A tryptophan on a strand of the NlpE-like protein from Flavobacterium was the landmark of this site, which also took in loops bearing cysteines, a tyrosine and several acidic residues. The binder was a 71-residue minibinder that faced this surface with its second and third helices.

Target sequence: MLFYFYFWDMKKLLFATILLSILLTSCGTEKEFIIDRFKDFPEEIDGCACYFSANKEDFIKGEYIYADTYHDHAYISINGKMMQFKLKSYTDAAEGYWVKIYTNDDYEVTVDSEEVLQKNSTWLQKGRIAVKSKGKTIIKETIYGECGC

Starting binder: MEELIKRILEIIELSKNSPDYAIILKKLYTILAIYVNSSKKYVSPEEYERYKEIAMPYLEYILELYREQQQ

Here is the predicted structure of the unmutated complex.
């Protein structure tokens, strides 16, 4: 009877040790999220679009982090995978300033953009992009680019 | 699409003396751009290309009017 109690306590201790190890491993191996640069647009980007880079220097080099179909769909590449998002909401917050929220099964993307100036065939934009996974922000970047046809 | 373009041209004419003309032009540009892009899921690929070709001169026209307001 005492021997049985001792054995039961050891099993609980082993179980607790295993659970603690699993928790520590999970804590120490949280996935890193990277927004990728891309040079070629998805095939769906074949008309009017917004297309943004992280900054002006990248934009001049044609290295993008975001492209959209103006309204319905947005595209960003996360950890080497080009992903499509559908428009959830569009807010025209002030003259020349808007916020769009896009979602898919995995992430929510918020884009806020200020129209800086109109030149040639496009409107120059500056702003920010944020990506959330399960309510937690996993990517934040500046944006710089153009909207137009 | 012809109906949308006719409506846009009517709004341009009605609004050209409005203090909000530049804002209206930007919205009309955006509406036409969205309409053309969205049509891709409802029409054949050939019709989609025609929609883009038909819309482009009007998108350019609206943008020209917008530039004139910005001086």
């Amino acid at each position: 009877m005492l021997f049985y109690f001792y054995f039961w306590d050891m099993k609980k201790l082993l179980f607790a040790t295993i659970l603690l190890s699993i928790l520590l491993t999970s804590c120490g191996t949280e996935k890193e999220f990277i927004i990728d640069r891309f040079k070629d647009f998805p095939e769906e980007i074949d008309g009017c679009a917004c297309y943004f880079s992280a900054n002006k220097e990248d934009f001049i080099k044609g290295e993008y982090i975001y492209a959209d179909t103006y309204h319905d769909h947005a595209y960003i590449s996360i950890n080497g995978k080009m992903m499509q998002f559908k428009l959830k909401s569009y807010t025209d917050a002030a003259e020349g300033y808007w916020v769009k929220i896009y979602t898919n099964d995995d992430y929510e993307v918020t884009v806020d953009s200020e129209e800086v100036l109109q030149k040639n065939s496009t409107w120059l934009q500056k702003g920010r992009i944020a990506v959330k996974s399960k309510g937690k922000t996993i990517i934040k970047e500046t944006i710089y680019g153009e909207c137009g046809c | 699409m012809e109906e949308l373009i006719k409506r846009i041209l009517e709004i341009i004419e009605l609004s050209k003396n409005s203090p909000d003309y530049a804002i209206i032009l930007k919205k009309l540009y955006t509406i036409l751009a969205i309409y053309v892009n969205s049509s891709k899921k409802y029409v054949s690929p050939e019709e989609y290309e025609r929609y883009k070709e038909i819309a482009m001169p009007y998108l350019e026209y609206i943008l020209e009017l917008y530039r004139e307001q910005q001086q």

All structures and binding outcomes here were computed from models, and none was measured. Each variant was made by editing the running best binder, initially the starting design.

## Variant 1: Asn37Tyr

Asn37Tyr was predicted to be severely damaging. The binder's Asn37, on helix 2, had hydrogen-bonded to the backbone of target Cys48 and Thr69, and with tyrosine there the binder could not be placed reliably. A bulky ring probably could not fit where a small amide had approached the main chain.

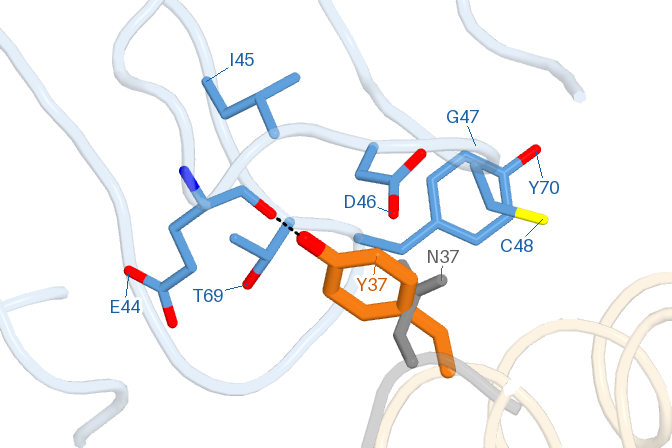
Asn37Tyr, with the old side chain in gray, the new one in orange and target residues, including Cys48 and Thr69, in blue. Throughout, dashed lines are the polar contacts of just the one model drawn; only those that persist from model to model count as bonds in the text.

## Variant 2: Tyr29Asp and Tyr48Lys

With Tyr29Asp and Tyr48Lys, predicted affinity was far lower. Binder Tyr29, on helix 2, had rested against target Trp123 and Cys149 and hydrogen-bonded to the latter's backbone. Binder Tyr48, on helix 3, had touched and hydrogen-bonded to target Asp46. No dependable complex emerged without these rings, and either edit could have been responsible.

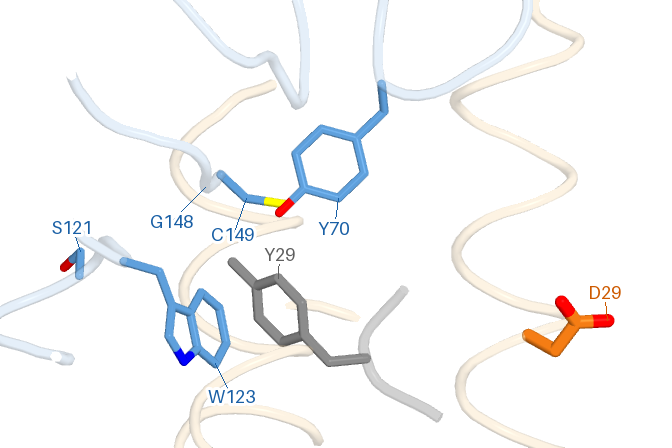
Tyr29Asp beside target Tyr70, Trp123 and Cys149.

## Variant 3: Lys26Tyr and Ile34His

The helix 2 pair Lys26Tyr and Ile34His was predicted to bind much worse. Binder Lys26 had formed a salt bridge with target Glu115 while lying against Trp123, and binder Ile34 had touched target His71. The variant's position was uncertain. Losing the charge pair or making a hydrophobic contact polar might each have hurt.

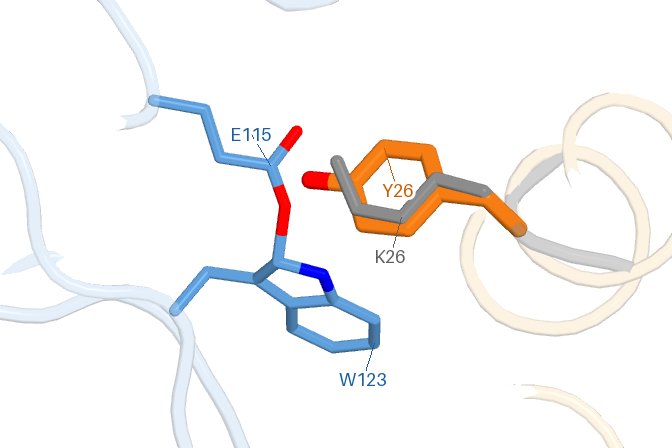
Lys26Tyr with target Glu115 and Trp123.

## Variant 4: Asn37Arg

Asn37Arg lowered predicted affinity. The model gave no trustworthy arrangement to replace the asparagine's hydrogen bonds to the backbone of target Cys48 and Thr69. Arginine also donates hydrogen bonds, but it was probably too long to make them from the same spot.

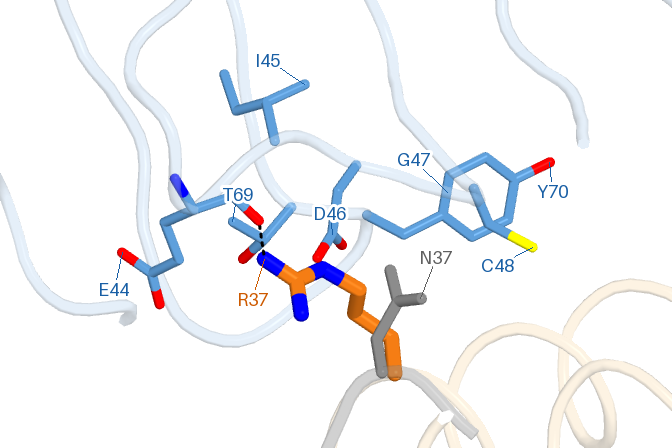
Asn37Arg near target Asp46, Cys48 and Thr69.

## Variant 5: Leu63Ala

Leu63Ala was predicted to be advantageous and became the running best. On helix 3, the leucine had contacted target Gln118, Ser121 and Trp123, whereas alanine reached only Ser121. Meanwhile, binder Tyr29 gained packing against target Tyr70 and Gly148 and a hydrogen bond to the Ser121 backbone. Trimming one side chain may have let that ring settle more closely into the site.

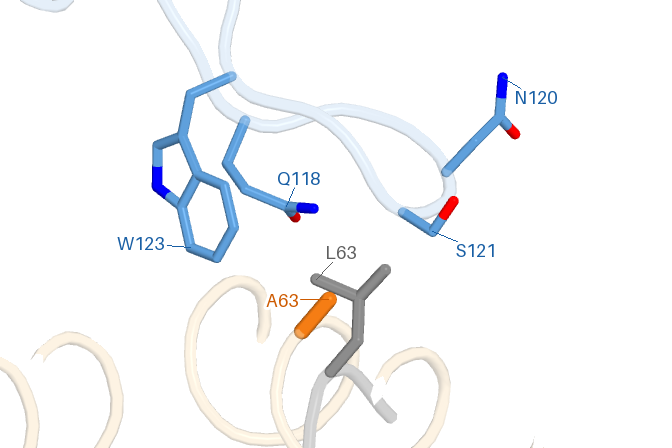
Leu63Ala facing target Gln118, Ser121 and Trp123.

## Variant 6: Tyr29Asp and Tyr48Arg

Combining Tyr29Asp with Tyr48Arg was predicted to be highly damaging. Binder Tyr29 had by then been nestled among target Tyr70, Trp123, Gly148 and Cys149, surroundings that seemed ill suited to a short, charged side chain. Arginine could in principle have paired with target Asp46, the partner of binder Tyr48, but no convincing complex formed, and the two effects could not be separated.

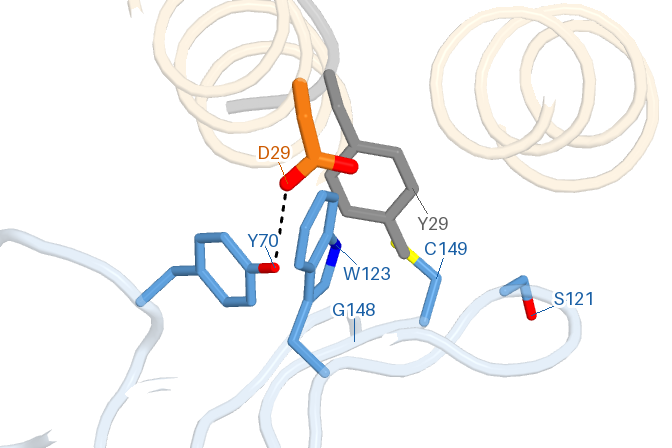
Tyr29Asp among target Tyr70, Trp123, Gly148 and Cys149.

## Variant 7: Leu59Tyr

Predicted affinity was higher with Leu59Tyr, which was carried forward alongside Leu63Ala. This helix 3 leucine had touched only target Cys149, while tyrosine covered target Cys48 as well. Aromatic rings pack well against sulfur, and the broader coverage apparently outweighed the loss of contact between binder Tyr29 and target Tyr70.

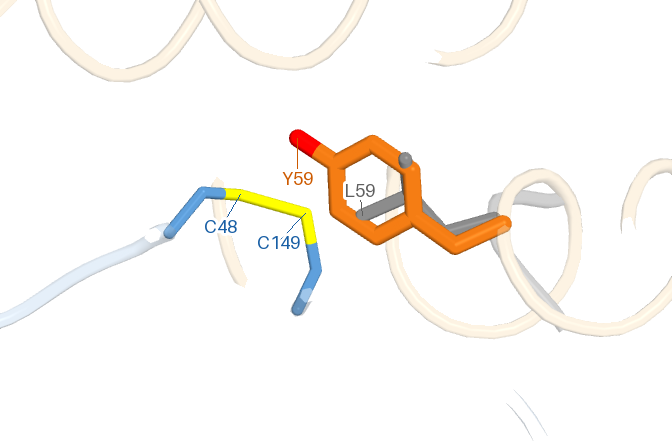
Leu59Tyr next to target Cys48 and Cys149.

## Variant 8: Lys40Ile

The Lys40Ile variant was predicted to bind far worse. The edit removed a salt bridge from helix 2 to target Asp46 and left the binding geometry unresolved. A branched hydrocarbon presumably had little to offer an acidic loop that had suited a flexible, positive side chain.

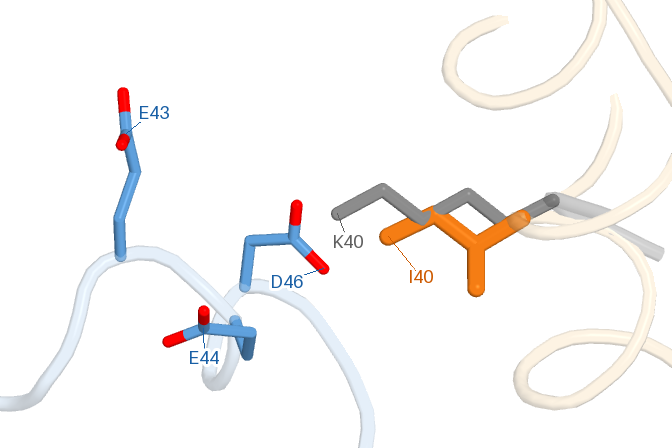
Lys40Ile with target Glu43, Glu44 and Asp46.

## Variant 9: Tyr48Phe and Ala63Pro

Tyr48Phe together with Ala63Pro gave much lower predicted affinity. Binder Phe48 lay against target Asp46 and Gly47 but lacked the hydroxyl that had bonded to Asp46. Binder Pro63 met target Leu117, Thr122 and Trp123 instead of Ser121.

The binder shifted, gaining some contact with the target's Asp46 loop while its Tyr29 lost hold of target Ser121, Trp123 and Gly148. Proline may have distorted helix 3, though the missing hydroxyl could also have contributed.

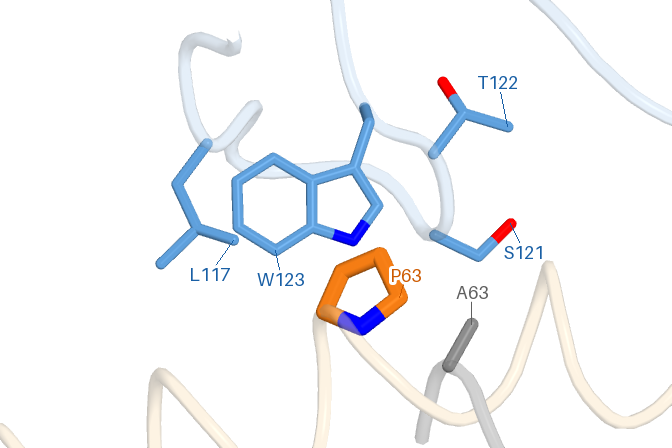
Ala63Pro with target Leu117, Ser121, Thr122 and Trp123.

## Variant 10: Met56Val

Met56Val was predicted to be very damaging. In the running best, this helix 3 methionine had leaned on target Cys149, and with valine the model found no reliable fit. Valine is shorter and less comfortable in a helix, so it may have both fallen short of the cysteine and weakened the scaffold.

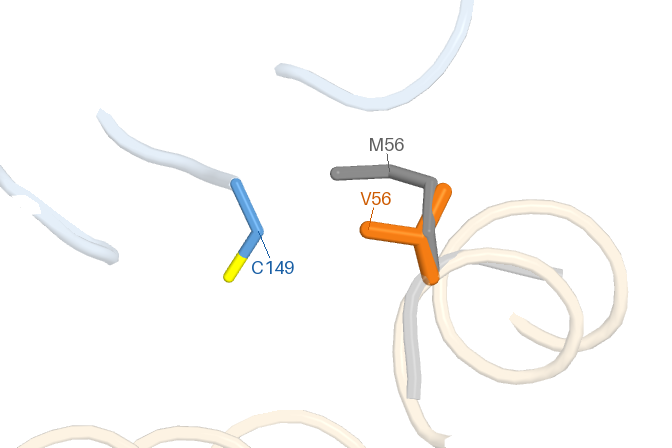
Met56Val opposite target Cys149.

## Variant 11: Asn37Pro and Lys40Asn

Predicted affinity fell steeply with Asn37Pro and Lys40Asn. The edits removed the amide that had bonded to the backbone of target Cys48 and Thr69 and the charge that had paired with target Asp46. The binder's placement became doubtful. Proline might also have bent helix 2, but neither edit was tested alone.

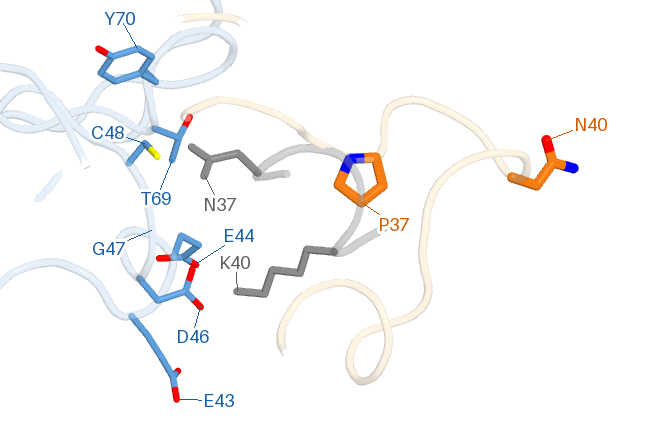
Asn37Pro and Lys40Asn near target Asp46, Cys48 and Thr69.

## Variant 12: Tyr48Glu

With Tyr48Glu alone, the design was predicted to bind much worse. The tyrosine had supplied packing and a hydrogen bond to target Asp46, and no credible docking remained without it. Glutamate would have brought a negative charge toward that aspartate, making repulsion a likely cause.

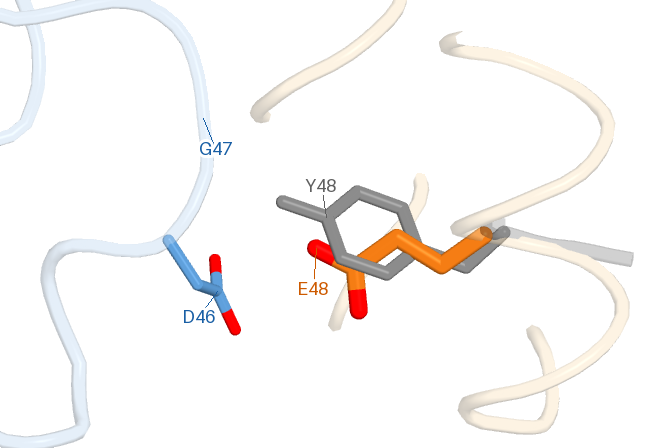
Tyr48Glu beside target Asp46 and Gly47.

## Variant 13: Lys26Arg

Lys26Arg was predicted to be tolerated, with essentially no change, and was not carried forward. Arginine kept the salt bridge to target Glu115 and the contact with Trp123, adding some packing against Glu115. Either long, positive side chain seemed able to do this job.

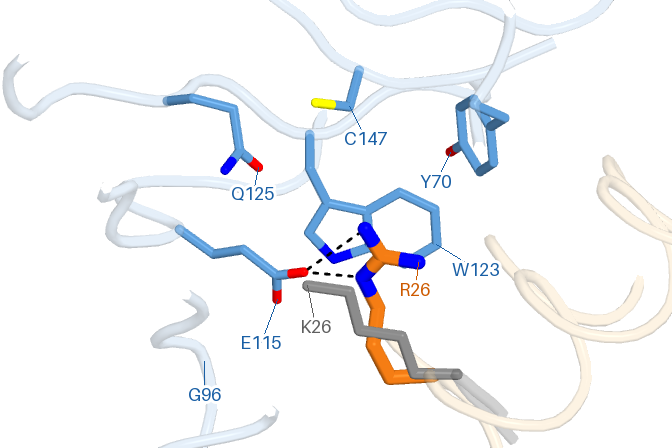
Lys26Arg with target residues including Glu115 and Trp123.

## Variant 14: Tyr29Phe

Tyr29Phe raised predicted affinity and joined the running best. Removing the hydroxyl cost the hydrogen bonds to the backbone of target Ser121 and Cys149. However, the ring stayed against target Trp123, Gly148 and Cys149 and added packing with Tyr70 and Ser121, while binder Ala63 lost touch with that serine.

The ring therefore appeared to be the valuable part. A buried hydroxyl must give up its bonds to water, and its bonds to the target may not have repaid that cost.

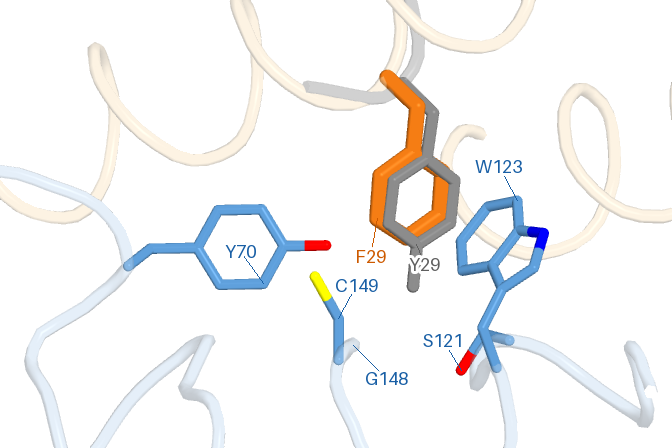
Tyr29Phe among target Tyr70, Ser121, Trp123, Gly148 and Cys149.

## Variant 15: Lys52Asn

Lys52Asn was predicted to be strongly damaging. From helix 3, the lysine had hydrogen-bonded to the backbone of target Asp46, and the variant had no well-defined binding mode. Asparagine was probably too short to span the gap, and it also lacked a positive charge to complement the acidic loop.

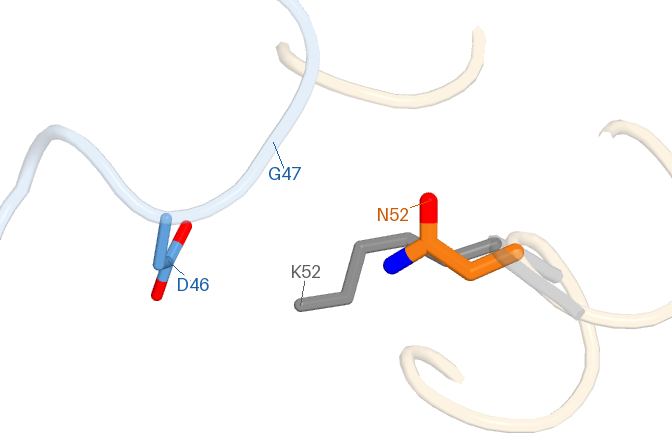
Lys52Asn near target Asp46 and Gly47.

## Variant 16: Thr30Asp and Glu64Lys

The variant with Thr30Asp and Glu64Lys was predicted to bind better, and both edits were kept. On helix 2, Thr30 had simply touched target Tyr70, whereas aspartate preserved that contact and added a hydrogen bond. Binder Ile23 also regained a contact with target Glu95 seen in the starting design.

Position 64, on helix 3, made no lasting target contact before or after. The new hydrogen bond was a plausible explanation, but the lysine could have helped through overall charge or helix stability, so the credit stayed with the pair.

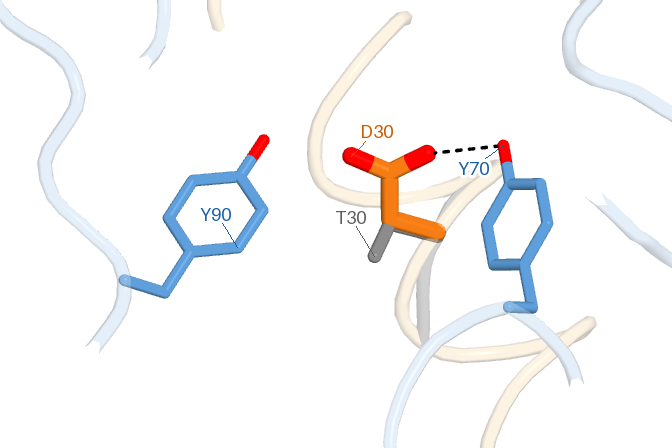
Thr30Asp with target Tyr70 and Tyr90.

## Variant 17: Tyr48Pro

Predicted affinity was lower with Tyr48Pro. The tyrosine's packing and hydrogen bond with target Asp46 disappeared, and proline made no persistent contact of its own. Binder Lys40 picked up a hydrogen bond to the backbone of target Glu44, apparently too little to compensate.

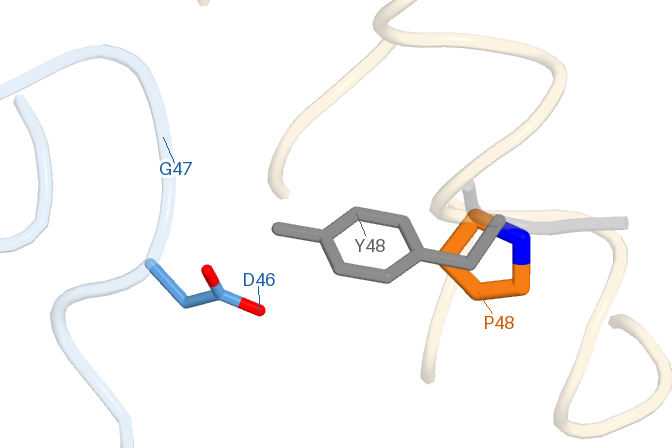
Tyr48Pro beside target Asp46 and Gly47.

## Variant 18: Lys26Glu and Asn37Ala

Lys26Glu with Asn37Ala was predicted to be severely damaging. The binder took up a different orientation, in which neither edited residue held on to the target. Glutamate may have been repelled by target Glu115, and alanine's side chain could not hydrogen-bond to the backbone of target Cys48 and Thr69. Either change might have displaced the binder.

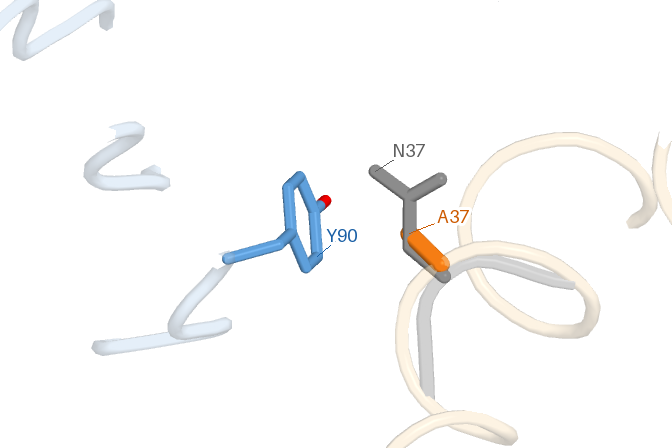
Asn37Ala shown with target Tyr90.

## Variant 19: Phe29Leu

Phe29Leu left predicted affinity far lower. Phenylalanine had contacted target Tyr70, Ser121, Trp123, Gly148 and Cys149, but leucine reached only Trp123. Binder Tyr59 gained contact with that tryptophan, while binder Ile23 left target Glu95 and binder Arg67 lost a hydrogen bond to target Gln118. Hydrophobicity alone seemed insufficient where a broad, flat ring had fitted.

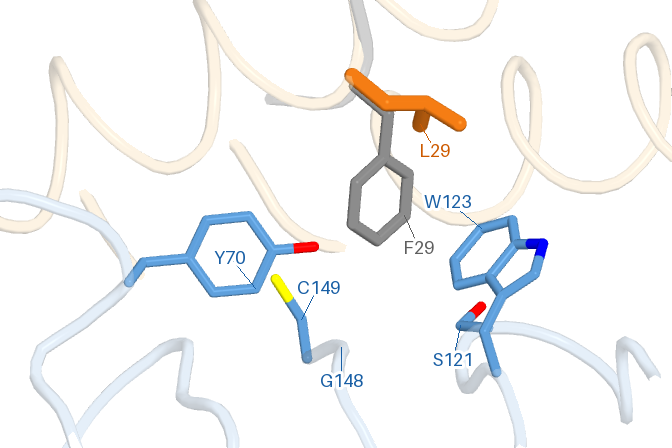
Phe29Leu among target Tyr70, Trp123 and Cys149.

## The final design

The overall best was variant 16, carrying Tyr29Phe, Thr30Asp, Leu59Tyr, Leu63Ala and Glu64Lys. It was predicted to bind far better than the starting design, and its interface was modelled with confidence.

Final binder: MEELIKRILEIIELSKNSPDYAIILKKLFDILAIYVNSSKKYVSPEEYERYKEIAMPYYEYIAKLYREQQQ

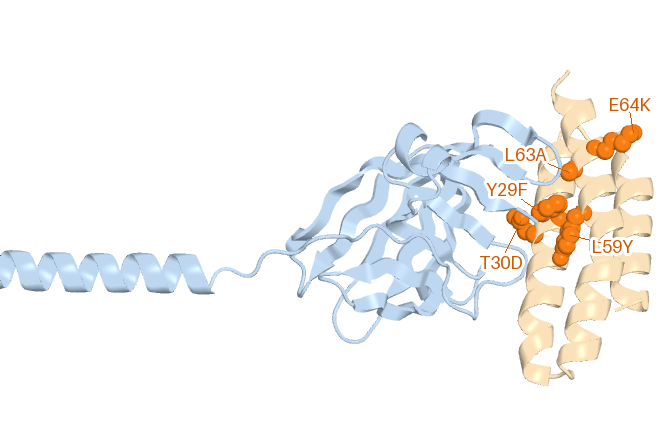
The final complex, with the target pale blue, the binder pale orange and the side chains that differ from the start as orange spheres.

## What this target wanted

At the center, the predictions favored an aromatic ring at binder position 29, preferably phenylalanine, among target Tyr70, Trp123 and Cys149. Around it they preferred tyrosine at 59 across the target's cysteines, methionine over valine at 56, and a small alanine over leucine at 63. Binder Asp30, bonded to target Tyr70, was favored in combination with Lys64.

For the polar contacts, they favored the binder's compact Asn37 against the target backbone, lysine or arginine at 26 opposite target Glu115, and binder Lys40, Tyr48 and Lys52 around target Asp46. They argued against bulky replacements at 37, leucine at 29, shorter uncharged residues at 40 or 52, and acidic side chains facing the target's acids. Every variant that put proline into an interface helix was also predicted to bind worse, although only Tyr48Pro tested that on its own.